Student: What is the target, and where is its site?

Tutor: It is a Lacticaseibacillus nucleotidyl transferase of the AbiEii/AbiGii toxin family, possibly just one domain. The site is a largely helical, charge-rich stretch with neighbouring loops. Every structure and binding effect here comes from computer prediction, not measurement.

Student: The binder is an antibody Fv, numbered sequentially along each chain.

The target reads: MVMAYNVETILAEKLESMVARKDLNTRLKDYYDLYLFDKVQIQNINSKTLKAALLATAKLRGTEGSLSSYTATIETLRTDTTLRSLWLKYQERNEYARGIEYAATCDAALDLVNAIGLP

The starting design reads: VH: QVQLVQSGAEVKKPGSSVKVSCKASGYSVTDYIMHWVRQAPGQGLEWIGWIWLRYGNAEYNEKFKGKATITADESTNTAYMELSSLRSEDTAVYYCARLNSEYDSSYWGQGTLVTVSS VL: DIQMTQSPSTLSASVGDRVTITCRSSQSLLDDEGDNRLEWYQQKPGKAPKLLIYKASNLHSGVPARFSGSGSGTEFTLTISSLQPDDFATYYCFQTIAVPDTFGQGTKVEVK

This is the structural model for those sequences.
Amino acid sequence: MVMAYNVETILAEKLESMVARKDLNTRLKDYYDLYLFDKVQIQNINSKTLKAALLATAKLRGTEGSLSSYTATIETLRTDTTLRSLWLKYQERNEYARGIEYAATCDAALDLVNAIGLP
Amino acid sequence: QVQLVQSGAEVKKPGSSVKVSCKASGYSVTDYIMHWVRQAPGQGLEWIGWIWLRYGNAEYNEKFKGKATITADESTNTAYMELSSLRSEDTAVYYCARLNSEYDSSYWGQGTLVTVSS
Amino acid sequence: DIQMTQSPSTLSASVGDRVTITCRSSQSLLDDEGDNRLEWYQQKPGKAPKLLIYKASNLHSGVPARFSGSGSGTEFTLTISSLQPDDFATYYCFQTIAVPDTFGQGTKVEVK
Repeated sequence: MVMAYNVETILAEKLESMVARKDLNTRLKDYYDLYLFDKVQIQNINSKTLKAALLATAKLRGTEGSLSSYTATIETLRTDTTLRSLWLKYQERNEYARGIEYAATCDAALDLVNAIGLP
Repeated sequence: QVQLVQSGAEVKKPGSSVKVSCKASGYSVTDYIMHWVRQAPGQGLEWIGWIWLRYGNAEYNEKFKGKATITADESTNTAYMELSSLRSEDTAVYYCARLNSEYDSSYWGQGTLVTVSS
Repeated sequence: DIQMTQSPSTLSASVGDRVTITCRSSQSLLDDEGDNRLEWYQQKPGKAPKLLIYKASNLHSGVPARFSGSGSGTEFTLTISSLQPDDFATYYCFQTIAVPDTFGQGTKVEVK
């Protein structure tokens, strides 16, 4: 793992945190950031580099066992009503997030996971 | 200028229902969360629930699920709270409020006294 | 749910006194941006609450400078540096980080 971060390392850390902490990850800024990069910046994201960064992050954090369940975990989070309510509060505080459905943030995370092809 | 004007005081018998209105002016009720808060005589403030009409259904404090129903009507720029199966312990002043501390925003209705007595 | 506990429940004070009210939350009120989602309200009998302090330490527009808020995480303080006759009222802390939003039980500041 290099000392300097690139966008793929930042996204990998947000994805890993989202899945490893499940409904305990209430950092809604992470959900927004995943959405932003998937919808606005996807052409600047290298899938191979993102996969490598995610595998390295999971190894460093001891969460490699979760890699096979990323899709299922995110699908469960997508319908979590507590997180949806917290997303609405996040949108009220942060005008730039208005108009983005909670589910769309989870769908963005799924897009990124699908693009990299986990085991 | 933002204002929230509530409907007048109500005296109700146990078992009946009441619908309190909160008319917003100076902004669209669809653009911000509307909170409902109650205060029983001599007691503190209790949060009942909220609605953000643009984004979906109301959210409730568990204590008030089945008791309160929060709605809003964009065409009249008015939020509503209905209380069902009234009991004497539902006697309180009920407030609507638009609260957003990120924008230093605090607007309260004048309150509506609902009295439930036999 | 986040429990909000104020102390004291009642406080007797004289004009000119320094008044301190504390609020403790059962969970941290820090949000993703490093802001504490804690508000202080003043309420007089028969009136709607009035906002005094937002984000734990920011003075609401039009509130006298003798009011101040401090604290972070789970412990918060409202201070009135020199109590005035207009300040005899009940004070509530209020958290907005989680649903349900919750108030403290209130602190009544009354004439000694």

Does the heavy-chain W52L variant hold the target as well as the start?

Tutor: No, it is predicted to hold far less well. Trp52, in CDR-H2, lies against the target's Leu88, Gln91, Glu92 and Arg98. With leucine no reliable pose emerges, perhaps because it cannot cover what the broad ring does. The start remains our baseline.

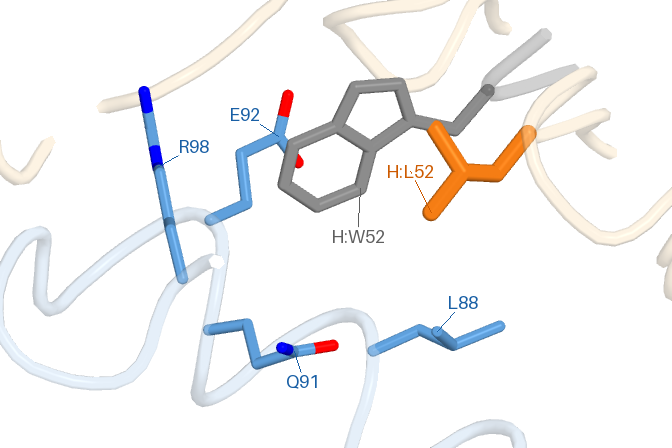
Heavy-chain W52L beside target Leu88, Gln91, Glu92 and Arg98, with the old side chain gray, the new orange and the target's residues blue. Dashes in these pictures mark polar contacts in a single prediction; the description keeps to bonds found in a majority of the models.

Student: Is heavy-chain Y55W/N100Y a stronger or weaker binder than the baseline?

Tutor: Much weaker, by prediction, with no dependable pose. Tyr55 rests on the target's Leu88 and hydrogen-bonds to Arg84 and Gly99, while Asn100 in CDR-H3 bonds to the backbone of Glu92. Either larger replacement might crowd the interface.

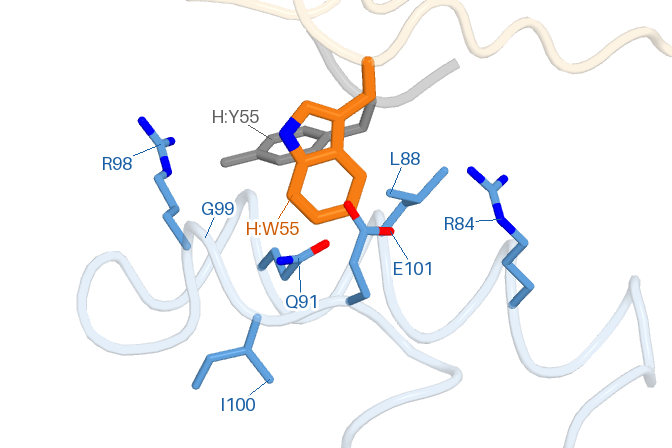
Heavy-chain Y55W, laid onto the baseline pose, near target Arg84, Leu88 and Gly99.

Student: Tell me plainly whether heavy-chain E102R helps or harms.

Tutor: It harms predicted binding. Glu102 in CDR-H3 sits against the target's Arg93, so an arginine there may be repelled, though the new pose is too uncertain to tell.

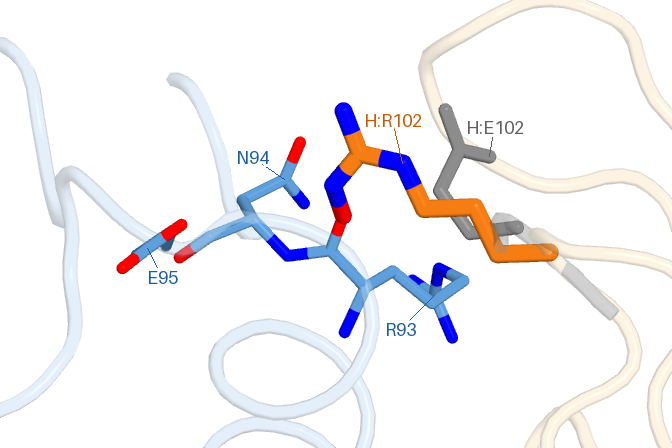
Heavy-chain E102R with target Arg93, Asn94 and Glu95.

Student: Up, down or flat for light-chain D31F/I97E?

Tutor: Flat, as modelled. Both original residues only graze the target. Phe31 in CDR-L1 now meets the target's Arg27, Lys29 and Tyr90, and Glu97 in CDR-L3 hydrogen-bonds to Thr26. However, light-chain Asp32 stops leaning on Arg27, and heavy-chain Tyr55 loses its bond to Gly99. Gains and losses may cancel, and we keep the baseline.

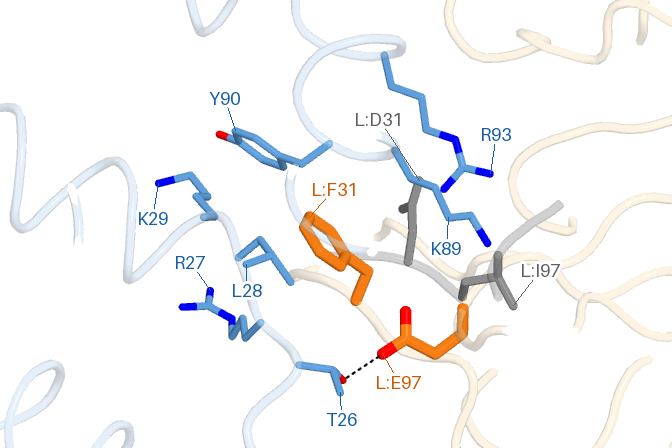
Light-chain D31F/I97E near target Thr26, Arg27, Lys29 and Tyr90.

Student: Would heavy-chain N57H strengthen the grip?

Tutor: Yes, the prediction is stronger binding. Asn57 in CDR-H2 has no lasting contact, whereas histidine hydrogen-bonds to the target's Arg84 and Ser85 and rests on Leu88. A compact ring with polar nitrogens seems suited to this mixed polar and greasy patch. Heavy-chain Ile33 and light-chain Ala98 also gain contacts with Lys89. This candidate becomes the baseline.

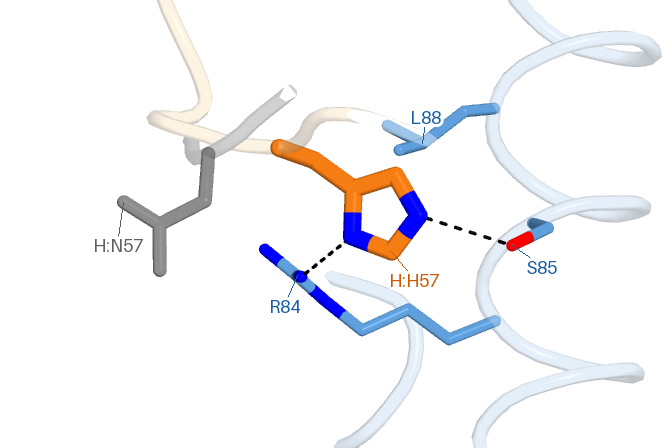
Heavy-chain N57H with target Arg84, Ser85 and Leu88.

Student: Gain, loss or no change from heavy-chain I33D/light-chain E33I?

Tutor: A large predicted loss, with no trustworthy pose. Heavy-chain Ile33 in CDR-H1 presses on the target's Lys89 and Glu92, while light-chain Glu33 only brushes Lys29, Tyr90 and Tyr96. Aspartate near Glu92 is a plausible culprit, but the swaps are not separated.

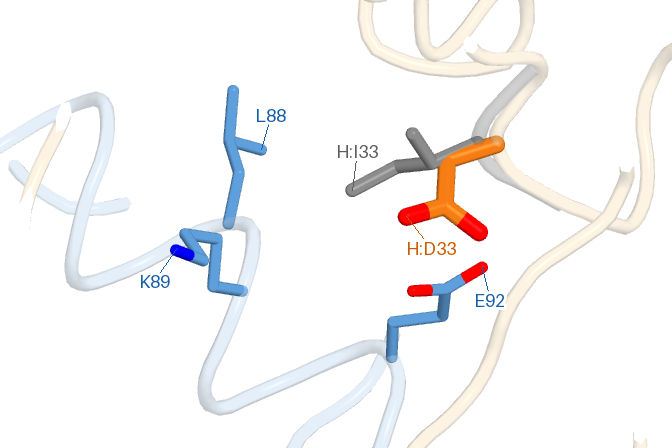
Heavy-chain I33D, laid onto the baseline pose, near target Leu88, Lys89 and Glu92.

Student: Does heavy-chain I33K/E59L hold on as well as the baseline?

Tutor: No, its computed hold is far poorer, and its placement is uncertain. Besides replacing Ile33, it removes Glu59 in CDR-H2, whose hydrogen bond to the target's Ser85 a leucine side chain cannot make. Either swap could be responsible.

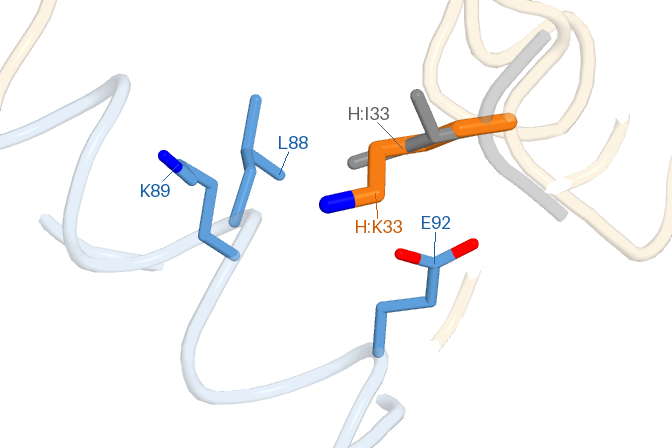
Heavy-chain I33K, laid onto the baseline pose, near target Leu88, Lys89 and Glu92.

Student: Is light-chain D101N stronger or weaker?

Tutor: Far weaker in the prediction. Asp101 in CDR-L3 forms a salt bridge with the target's Lys89. Asparagine is similar in size but neutral, and yields no convincing pose, which suggests the charge matters.

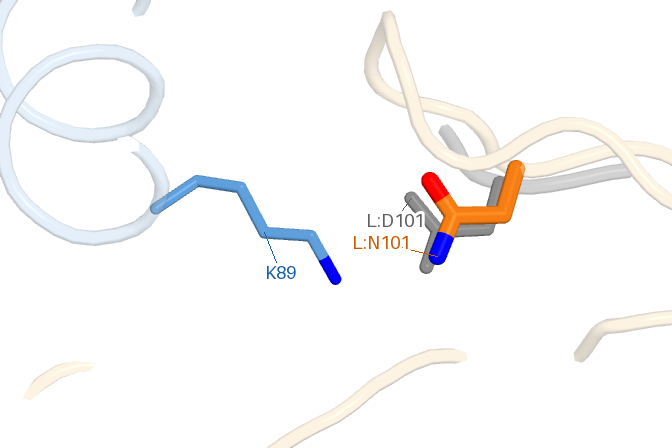
Light-chain D101N beside target Lys89.

Student: Does heavy-chain Y55D help or harm?

Tutor: It is expected to harm binding. Aspartate makes a salt bridge with the target's Arg84 and still touches Leu88, but tyrosine's hydrogen bond to the Gly99 backbone goes. So does heavy-chain Asp31's bond to Arg98. The new charge pair apparently cannot make up for what the longer, hydroxyl-bearing ring provides.

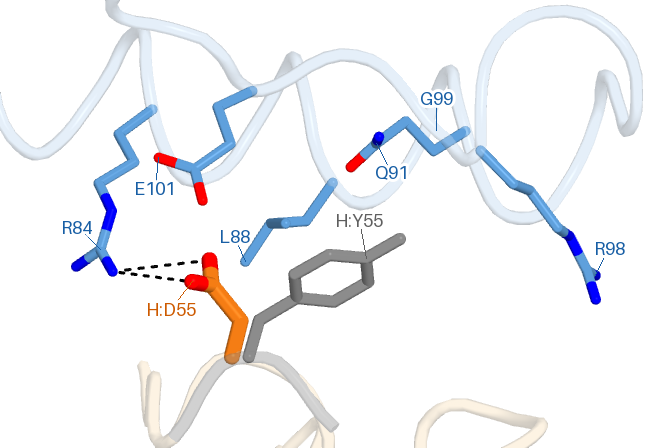
Heavy-chain Y55D near target Arg84, Leu88, Arg98 and Gly99.

Student: Does heavy-chain Y55F/H57Y send binding up, down or nowhere?

Tutor: Down, according to the prediction. Phe55 still covers the target's Leu88 but lacks tyrosine's bonds to Arg84 and Gly99. Tyr57 keeps the contacts with Ser85 and Leu88, yet lies against Arg84 without bonding to it. Heavy-chain Trp50 also loses touch with Lys89. The missing hydrogen bonds may explain the drop, though neither swap is isolated.

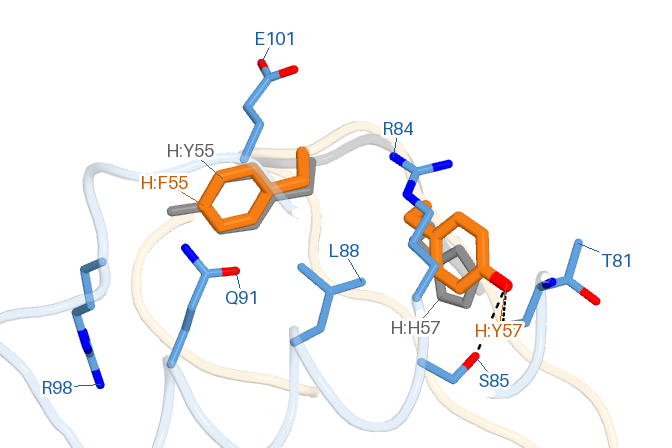
Heavy-chain Y55F/H57Y near target Arg84, Ser85 and Leu88.

Student: Would light-chain D101Y tighten the grip?

Tutor: No, the modelled grip weakens greatly, and no clear pose remains. Like asparagine, tyrosine cannot keep the salt bridge to the target's Lys89. A small and a large neutral replacement faring alike points again to charge.

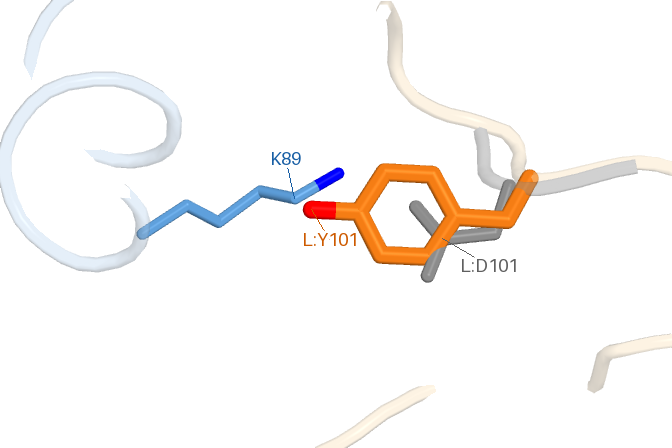
Light-chain D101Y, laid onto the baseline pose, beside target Lys89.

Student: Gain, loss or no change from heavy-chain Y32E/L99N?

Tutor: A predicted loss. Tyr32 in CDR-H1 leans on the target's Glu92. Glutamate there gains a salt bridge to Arg98 but puts a negative charge beside Glu92, and neighbouring Ile33 loses its Lys89 contact and backbone bond to Glu92. Position 99 hardly reaches Glu92 either way. Repulsion may outweigh the new pairings, including one between light-chain Asp31 and Arg93.

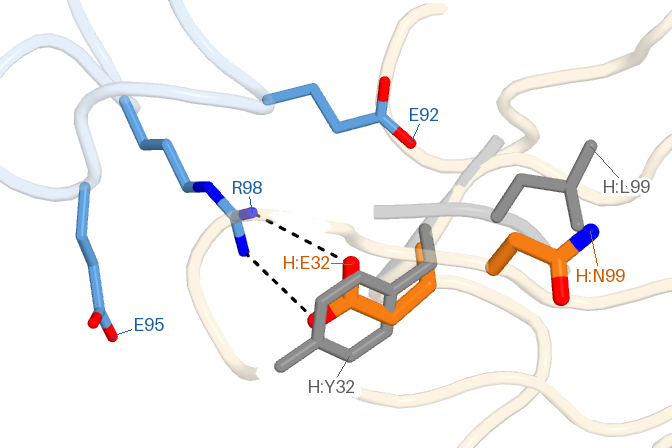
Heavy-chain Y32E/L99N with target Glu92, Glu95 and Arg98.

Student: Does heavy-chain I33H hold the target as well as before?

Tutor: No, it is computed to hold far less well. Isoleucine's fit against the target's Lys89 and Glu92 gives way to an uncertain pose. A rigid ring may sit badly there, but no contacts confirm that.

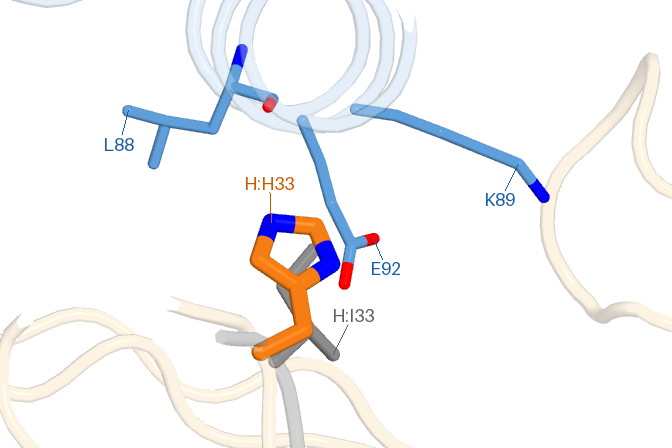
Heavy-chain I33H with target Leu88, Lys89 and Glu92.

Student: Is heavy-chain D31I/Y32F stronger or weaker?

Tutor: Much weaker, as predicted. Asp31 has a backbone hydrogen bond with the target's Arg98, which Ile31 scarcely touches, while Phe32 rests on Glu92 as tyrosine does. Losing that bond and an acid near arginine may contribute, but the contacts do not fully explain so large a drop.

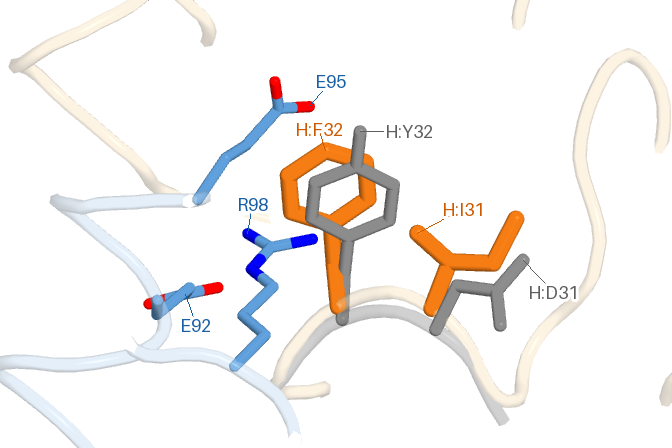
Heavy-chain D31I/Y32F with target Glu92, Glu95 and Arg98.

Student: Does heavy-chain I33R/light-chain P100L help or harm?

Tutor: It helps predicted binding, and both swaps enter the baseline. Arg33 keeps isoleucine's contacts with the target's Lys89 and Glu92 and adds a salt bridge to Glu92, despite the like charge of Lys89 nearby. Heavy-chain Asn100 shifts its bond from Glu92's backbone to its side chain, Tyr103 bonds to that backbone, and Tyr32 reaches Arg98. Arginine's long, flexible stem and charged tip plausibly suit this spot. Light-chain position 100 has no steady contact before or after, but could shape its loop, so neither swap earns sole credit.

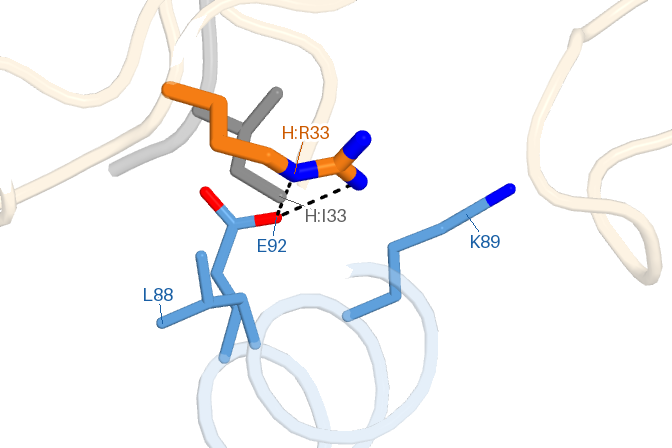
Heavy-chain I33R with target Leu88, Lys89 and Glu92.

Student: Which design is best overall?

Tutor: The one carrying heavy-chain I33R/N57H and light-chain P100L. It is predicted to bind far better than the start, with a confidently modelled interface.

Its sequence is: VH: QVQLVQSGAEVKKPGSSVKVSCKASGYSVTDYRMHWVRQAPGQGLEWIGWIWLRYGHAEYNEKFKGKATITADESTNTAYMELSSLRSEDTAVYYCARLNSEYDSSYWGQGTLVTVSS VL: DIQMTQSPSTLSASVGDRVTITCRSSQSLLDDEGDNRLEWYQQKPGKAPKLLIYKASNLHSGVPARFSGSGSGTEFTLTISSLQPDDFATYYCFQTIAVLDTFGQGTKVEVK

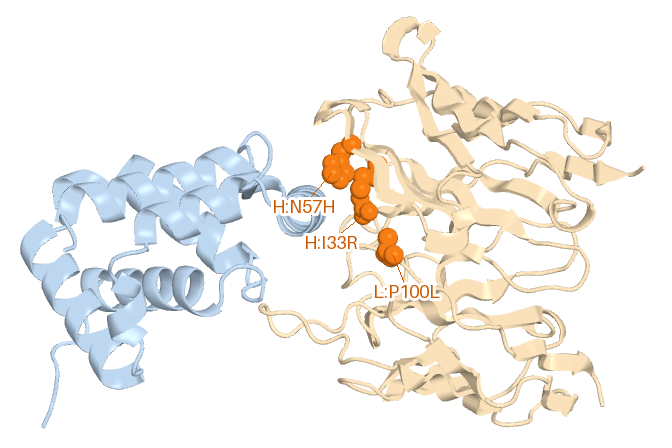
The final complex, with the target pale blue, the binder pale orange and side chains that differ from the start as orange spheres.

Student: So what does this target want from a binder?

Tutor: The predictions favor aromatic cover around its Leu88, from heavy-chain Trp50, Trp52 and Tyr55, and hydrogen bonds to its Arg84 and Ser85, from heavy-chain His57 and Glu59. They favor an acid at light-chain 101 for the target's Lys89. Around its Glu92 and Arg98, the best design has heavy-chain Asp31, Tyr32 and Asn100, plus Arg33 in company with light-chain Leu100.

They disfavor shrinking heavy-chain Trp52 or Tyr55, histidine at heavy-chain 33, arginine at heavy-chain 102 and neutralizing light-chain Asp101. Acids beside the target's Glu92 also look unfavorable, though that evidence comes from paired swaps. A new salt bridge is no guarantee of a predicted gain when it costs existing contacts.